# Side-chain swaps in a nanobody against a Vibrio peptidyl-prolyl cis-trans isomerase

Target sequence: MFAGNPEMSEEETRAALEALDKRVAETMQAKAAEKAAENKKKGDEFRAQFEKESGVVKTQSGLLYQVMTPAEGDKPKDTDTVQVHYKGTLIDGSQFDSSYERGEPATFPLNRVIPGWTEGVQLMSVGSKFKLVIPPELAYGEQDTPTIPANSTLVFEVELLKIENGKDAAQ

Starting nanobody (VHH) sequence: EVQLVESGGGLVQAGGSLRLSCVASGITVSSRNLAWYRQPPGNERDWVATINGRRLKYADSVKGRFTVSRDNAKNTLYLQMNSLEPEDTATYYCWDLLLNIWGQGTLVTVSS

The two are predicted to dock like this:
């Protein structure tokens, strides 16, 4: 009960508060790590199942892709800027981003995007649409945000509309 | 080159206001999923607010005090910070989701 030492010194009181703060912080860190590990496990399982779907290719990096709309044409290099439409979701289907909802295409320099995009979009021909399933190592890793939790596998649908900066000017 | 450059930080008394700017180059702010983050001294970066098209979201700790807006003509994202508290002291960054790029940050110090 609370029949302890009612005349604790200021030093004892301060030390007790510091110890409590440390225990709370350690508990919160342990919970965050457990949630991150669970999220990673669910993502690993999702990618294992997706890899079994027809037409899915796993690259050496662990990126998975599936051609939704094939096309013939130029493929961008990592030094190119591309114009795309895209939609991004978590593995539970929660959408975190969409150029379609913004009502306009988006433009990205390929050497400045997350690694899964840098690799994945280079596999696309202009006019194609791919589904990319990106492990956390090729996306945001252990970075935790309200919209993309730590260790998230991301699902993108990307429609490559145009290659900018030197590719389109060949004519 | 693609760049995000924050400015407008400084020293302000508790209860005061500041307006931060994030000027983008090489991309247009209207076509982006952009966010404000802050890093208090000795701590990790915390999410502050997001603007994605017409959707605005705010962290509970700043809701009602901070407002995100943008000026497409100046290609600039703004963070209006009102009723500042000492706990708002941090370096503030803007961030582009898919590019995963950060600006250099602008320091806000709120004195009591």
């Amino acid at each position: 009960m609370f029949a302890g030492n009612p005349e604790m010194s200021e030093e004892e009181t301060r030390a007790a508060l510091e110890a409590l703060d440390k225990r709370v912080a350690e508990t919160m860190q342990a919970k965050a790590a457990e949630k991150a590990a669970e999220n990673k496990k669910k993502g690993d399982e999702f990618r294992a199942q997706f890899e079994k779907e027809s037409g899915v290719v796993k690259t050496q990096s662990g990126l998975l892709y599936q051609v939704m709309t094939p096309a013939e044409g130029d493929k961008p290099k990592d030094t190119d800027t591309v114009q795309v439409h895209y939609k991004g979701t978590l593995i539970d289907g929660s959408q975190f981003d969409s150029s379609y909802e913004r009502g306009e295409p988006a433009t990205f320099p390929l050497n400045r995007v997350i690694p899964g995009w840098t690799e994945g979009v280079q596999l696309m021909s202009v006019g194609s649409k791919f589904k990319l399933v990106i492990p956390p190592e090729l996306a945001y890793g252990e970075q935790d945000t309200p919209t993309i939790p730590a260790n998230s596998t991301l699902v993108f649908e990307v429609e490559l509309l145009k290659i900018e900066n030197g590719k389109d000017a060949a004519q | 080159e693609v760049q995000l450059v924050e400015s407008g930080g400084g020293l302000v008394q508790a209860g005061g206001s500041l307006r931060l700017s994030c000027v983008a180059s090489g991309i247009t702010v209207s076509s982006r999923n952009l966010a404000w983050y802050r890093q208090p001294p000795g701590n990790e970066r915390d999410w502050v607010a997001t603007i994605n098209g017409r959707r605005l979201k705010y962290a509970d700790s700043v809701k009602g005090r901070f407002t995100v807006s943008r000026d497409n003509a100046k290609n600039t994202l703004y963070l209006q910070m009102n009723s500042l508290e000492p706990e708002d002291t941090a370096t503030y960054y803007c961030w582009d989701l898919l590019l995963n790029i950060w600006g250099q940050g602008t320091l806000v110090t709120v004195s009591s």

The site on this Vibrio peptidyl-prolyl cis-trans isomerase centres on a hydrophobic pocket formed by Y86, F96, F108, V113, I114, W117, Y140 and F156. Charged and polar target residues, including D97, E101, R102, R112 and Q143, surround it. In the starting nanobody, the CDR3 loop engages the hydrophobic residues, while CDR1 and CDR2 meet the side bearing R102.

Residues are numbered sequentially along each chain, without an antibody numbering scheme. All structures and outcomes here are computed predictions, and none is a laboratory measurement. Each step modifies the incumbent, the best design so far.

## 1. R32Q

R32Q, in CDR1, is predicted to strengthen binding and gives the new incumbent. The arginine hydrogen-bonds to the backbone of target T107 and rests against F108, whereas glutamine only grazes these residues and R102. The lost contacts do not explain the gain, but removing a positive charge near target R102 may help.

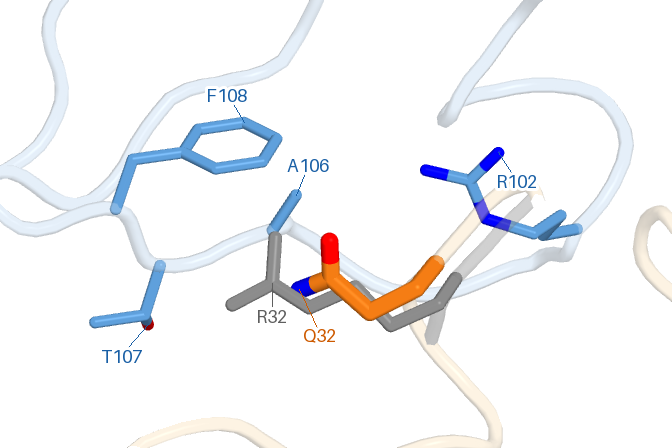
R32Q, with the old side chain in gray, the new one in orange and target R102, A106, T107 and F108 in blue. Here and below, any dashes link polar atoms that lie close in one sampled model; some don't hold up in repeat predictions, and the text doesn't count them.

## 2. S31A

S31A, also in CDR1, leaves predicted binding about the same and is not kept. Alanine preserves the backbone hydrogen bond to target R102 and the packing against E104, but loses a backbone hydrogen bond to E104. Neither that bond nor the serine hydroxyl appears to contribute much.

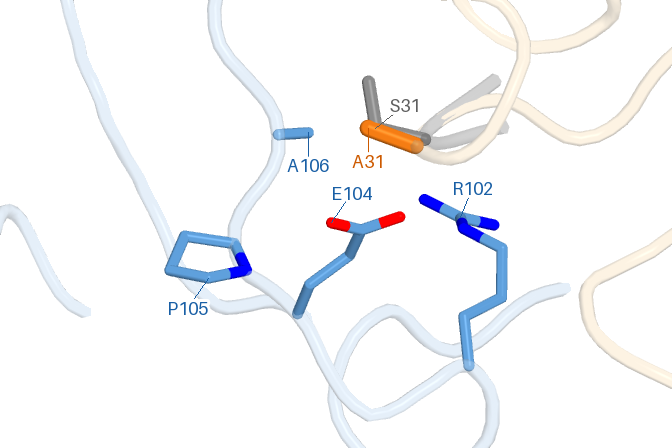
S31A beside target R102, E104, P105 and A106.

## 3. L34M and R54D

L34M in CDR1 and R54D in CDR2 are together favored by the calculation, and both carry forward. Neither position touches the target consistently before or after, so contacts offer no explanation. Altered internal packing or the more negative charge could matter, but the two swaps cannot be separated.

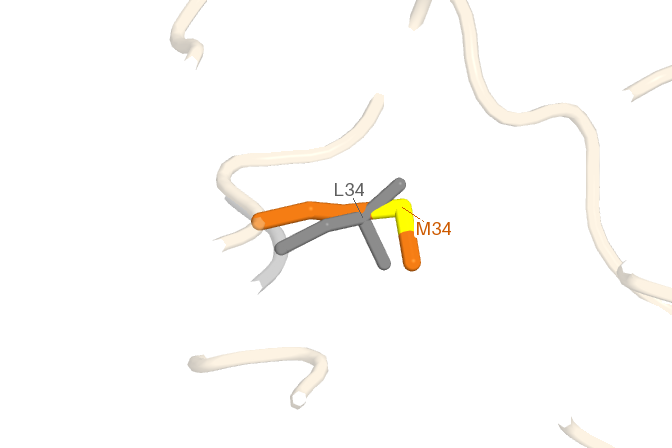
L34M, with no target residue close enough to be drawn.

## 4. Q32N and N33D

With Q32N and N33D in CDR1, the nanobody is expected to be a much weaker binder, and the incumbent stands. Binder Q32 makes only marginal contact, but N33 hydrogen-bonds to target D97 and the backbone of F96. The variant has no reliably modelled binding position. Aspartate lacks asparagine's hydrogen-bond donor and would put a negative charge beside D97, a plausible cause, although Q32N may contribute.

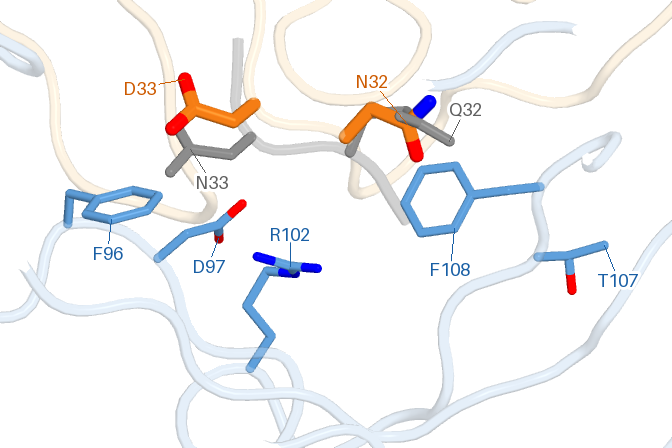
Q32N and N33D with target F96, D97, R102, T107 and F108.

## 5. W95I and L98G

The CDR3 pair W95I and L98G is computed to be highly unfavorable and is discarded. In the incumbent, W95 lies against target Y140. Binder L98 sits among target Y86, F108, I114, W117 and F156, and shares a backbone-to-backbone hydrogen bond with I114.

After the swaps, the nanobody cannot be placed with confidence. Glycine would empty the pocket and loosen the loop, while isoleucine would give Y140 a smaller, nonaromatic partner.

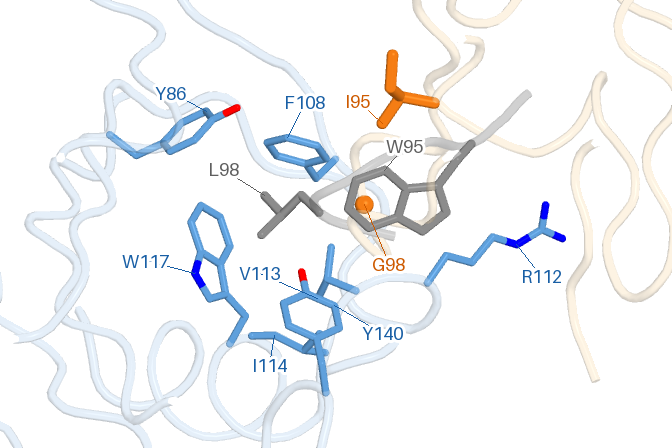
W95I and L98G among target residues including Y86, F108, I114, W117 and Y140.

## 6. L98G and N100D

Combining L98G with N100D in CDR3 is predicted to weaken binding greatly, so neither is retained. The incumbent's N100 leans on target Y140 and hydrogen-bonds to Q143, while the variant yields no dependable complex. The recurrence of L98G points toward the vacated pocket, though a new charge beside Y140 could also be costly.

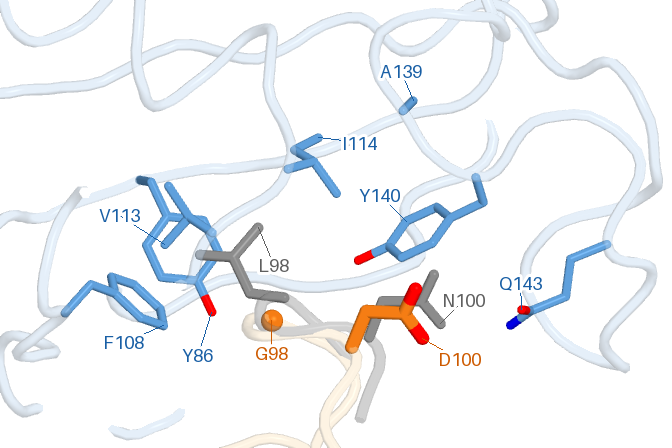
L98G and N100D near target residues including Y86, F108, I114, Y140 and Q143.

## 7. N52G and L97I

The calculation strongly disfavors N52G in CDR2 with L97I in CDR3, leaving the incumbent in place. Glycine gives up the hydrogen bond and packing that binder N52 makes with target R102. Isoleucine keeps the backbone hydrogen bond to target Y140 but loses leucine's packing against F96, Y140 and I148, perhaps because it branches closer to the backbone. Either loss could account for the result.

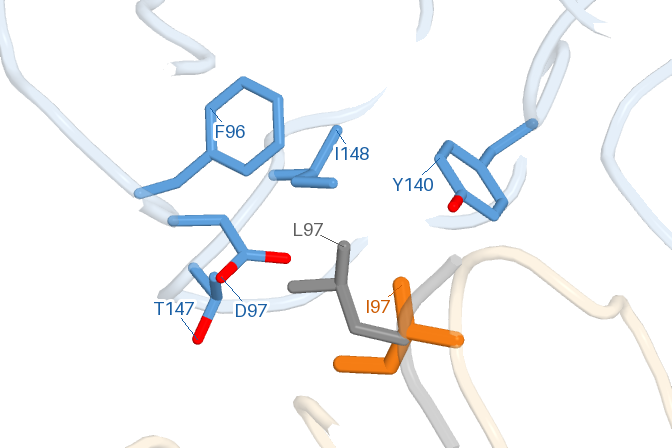
L97I with target F96, D97, Y140, T147 and I148.

## 8. N52T and L98G

N52T in CDR2 and L98G in CDR3 give what is expected to be a far weaker binder, which is set aside. The original residues engage target R102 and the pocket, respectively, and the variant's placement is too uncertain to assign contacts. L98G has now fared badly with three different partners, making it the likely common cause, although no step tests it alone.

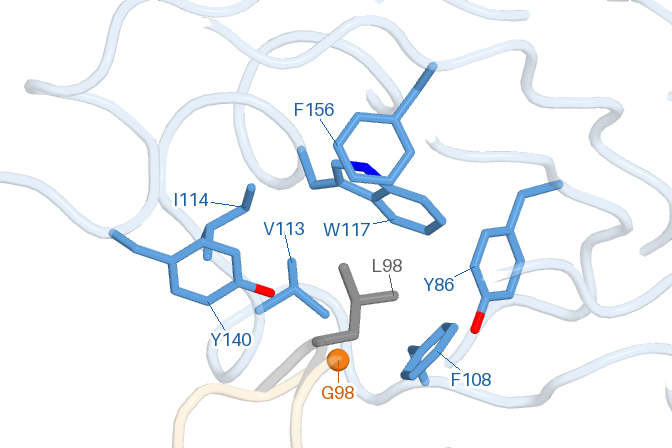
L98G among target residues including Y86, F108, I114, W117 and F156.

## 9. Q32H and N52S

Q32H in CDR1 and N52S in CDR2 are predicted to strengthen binding greatly, and this design becomes the incumbent. Where glutamine makes only glancing contact, histidine hydrogen-bonds to the backbone of target T107 and packs against F108. Serine keeps the hydrogen bond to target R102 without asparagine's packing, and binder S31 gains contact with target E104.

Histidine may supply the contacts of the original R32 with little of its charge. The gain, however, belongs to the pair, since neither swap is isolated.

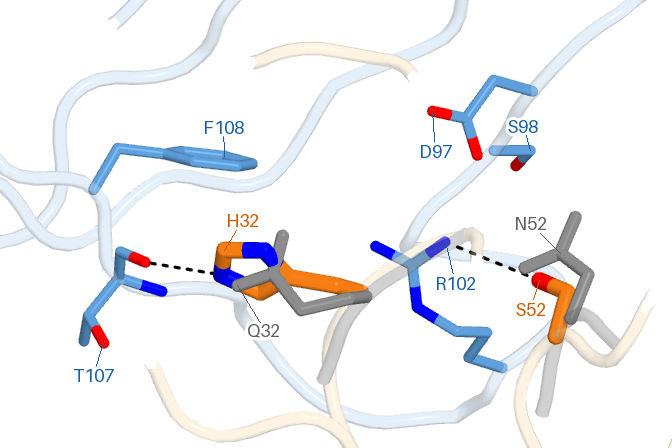
Q32H and N52S with target D97, S98, R102, T107 and F108.

## 10. K57L

K57L, in CDR2, is computed to be roughly neutral and is not adopted. Neither lysine nor leucine makes lasting contact with the target, which may explain the indifference to charge here. Binder L97 picks up packing against target Y140 without evident benefit.

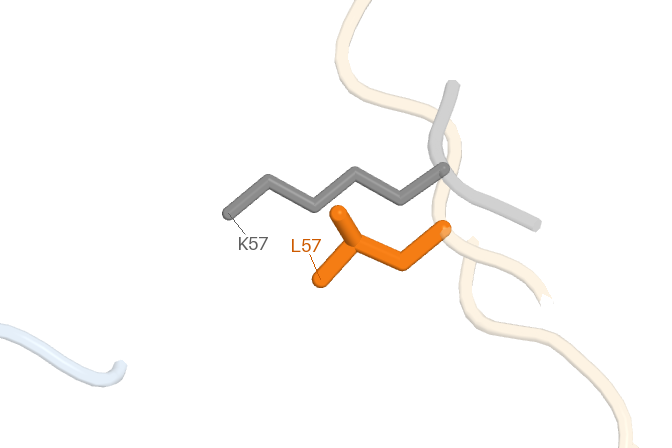
K57L, with no target residue near enough to appear.

## 11. L99D

L99D, in CDR3, is heavily disfavored by the calculation, so leucine stays. Binder L99 lies against target F108, R112 and V113, whereas aspartate retains only F108. Binder S31 also loses its contact with target A106.

No salt bridge to R112 appears in compensation. The carboxylate probably pays a price for shedding water on this largely nonpolar surface while covering less of it.

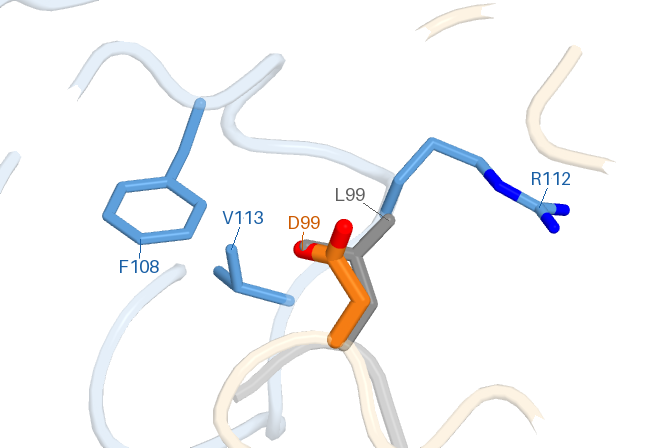
L99D beside target F108, R112 and V113.

## 12. G53Y

The CDR2 swap G53Y is predicted to weaken binding sharply and is dropped. Glycine scarcely reaches target R102, while tyrosine packs against both E101 and R102. Binder I27 and L97 also gain contact with target P109 and Y140, respectively.

However, the hydrogen bonds from binder S52 to target R102 and from binder N100 to target Q143 disappear, as does the contact of L99 with target V113. The bulky ring seems to shift the nanobody, disturbing more than it adds.

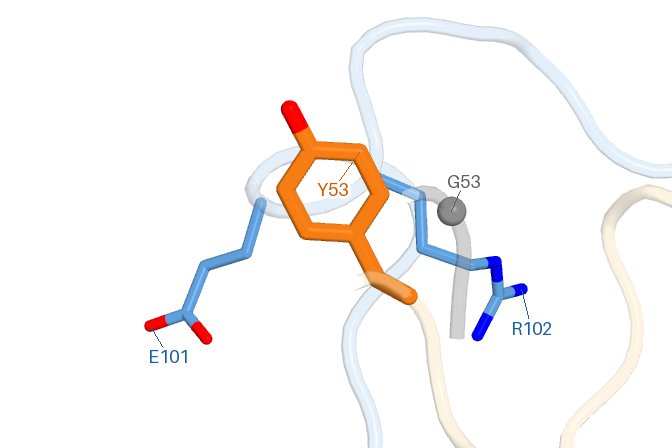
G53Y next to target E101 and R102.

## 13. L97E

With L97E in CDR3, the nanobody is expected to bind about as well as before, and the incumbent is unchanged. Glutamate keeps the packing against target F96 and the backbone hydrogen bond to Y140. It also presses against the like-charged target D97, while binder L98 and L99 lose packing with target I114 and V113, respectively. The contacts do not explain why these apparent drawbacks cost so little.

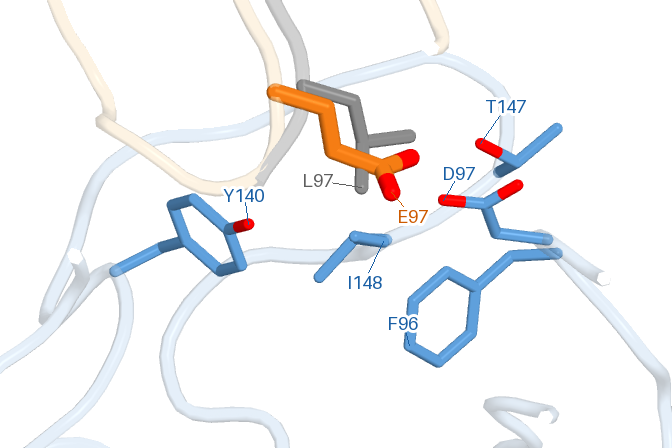
L97E with target F96, D97, Y140, T147 and I148.

## 14. L97I and L99R

L97I and L99R, both in CDR3, are computed to be very unfavorable together and are not carried forward. The incumbent's L97 touches target F96 and Y140, and its L99 covers F108, R112 and V113. No trustworthy bound arrangement emerges for the variant. Arginine would bring positive charge onto a hydrophobic patch beside R112, but L97I, also present in step 7, may share responsibility.

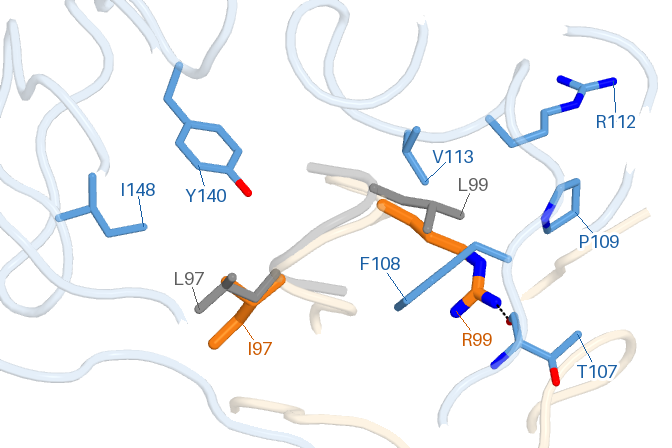
L97I and L99R near target residues including F108, R112, V113, Y140 and I148.

## 15. S52G and L98N

S52G in CDR2 with L98N in CDR3 is predicted to weaken binding by a wide margin, and the incumbent holds. Glycine loses the hydrogen bond to target R102. Asparagine hydrogen-bonds to target Y86 and D97, but keeps only F108 of leucine's packing partners and loses the backbone bond to I114.

Elsewhere, binder I27, S31 and W102 gain contacts with target P109, T107 and Q143, respectively. Binder E1 loses its salt bridge to target R112, S31 its packing with E104, and L99 its packing with F108. New polar bonds appear to be a poor substitute for a filled pocket, though S52G may add to the loss.

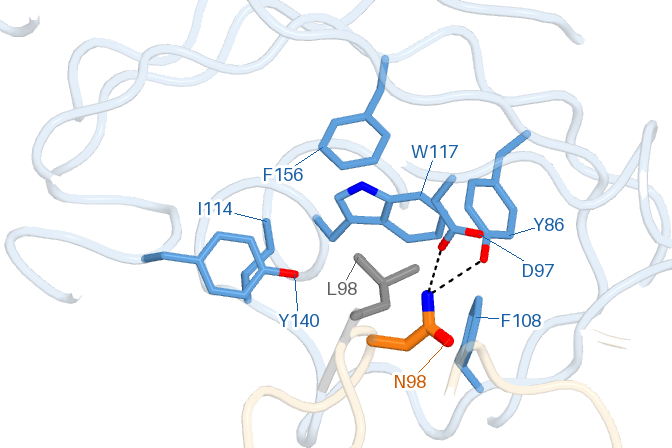
L98N among target residues including Y86, D97, F108, I114 and W117.

## The resulting design

The best design is that of step 9, which carries R32H, L34M, N52S and R54D relative to the start. It is expected to be a far stronger binder than the starting nanobody, and its interface is modelled with confidence.

Final sequence: EVQLVESGGGLVQAGGSLRLSCVASGITVSSHNMAWYRQPPGNERDWVATISGDRLKYADSVKGRFTVSRDNAKNTLYLQMNSLEPEDTATYYCWDLLLNIWGQGTLVTVSS

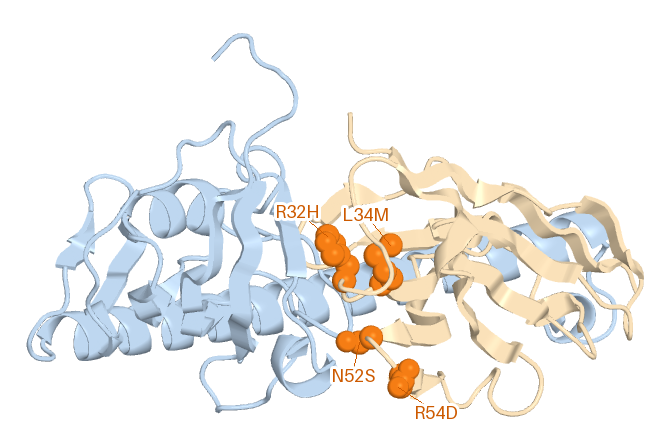
The whole final complex, with the target in pale blue, the nanobody in pale orange and the side chains that differ from the start as orange spheres.

## What this target wants from a binder

The predictions favor a hydrophobic CDR3, with leucine at binder position 98 filling the aromatic pocket and leucine at 99 covering target F108, R112 and V113. Binder W95 and N100 flank target Y140, though their separate contributions are untested. Position 97 accepts leucine or glutamate, both of which reach target F96.

Around this core, the favored design uses neutral hydrogen-bonding side chains: H32 toward the backbone of target T107, N33 toward F96 and D97, and S52 toward R102. Binder M34 and D54 are favored as a pair without steady target contact, while positions 31 and 57 tolerate alanine and leucine, respectively.

The clearest things to avoid are aspartate at binder position 99 and a bulky ring at 53. Paired swaps also argue, less directly, against glycine or asparagine at 98, arginine at 99, isoleucine at 97, aspartate at 33 and glycine at 52.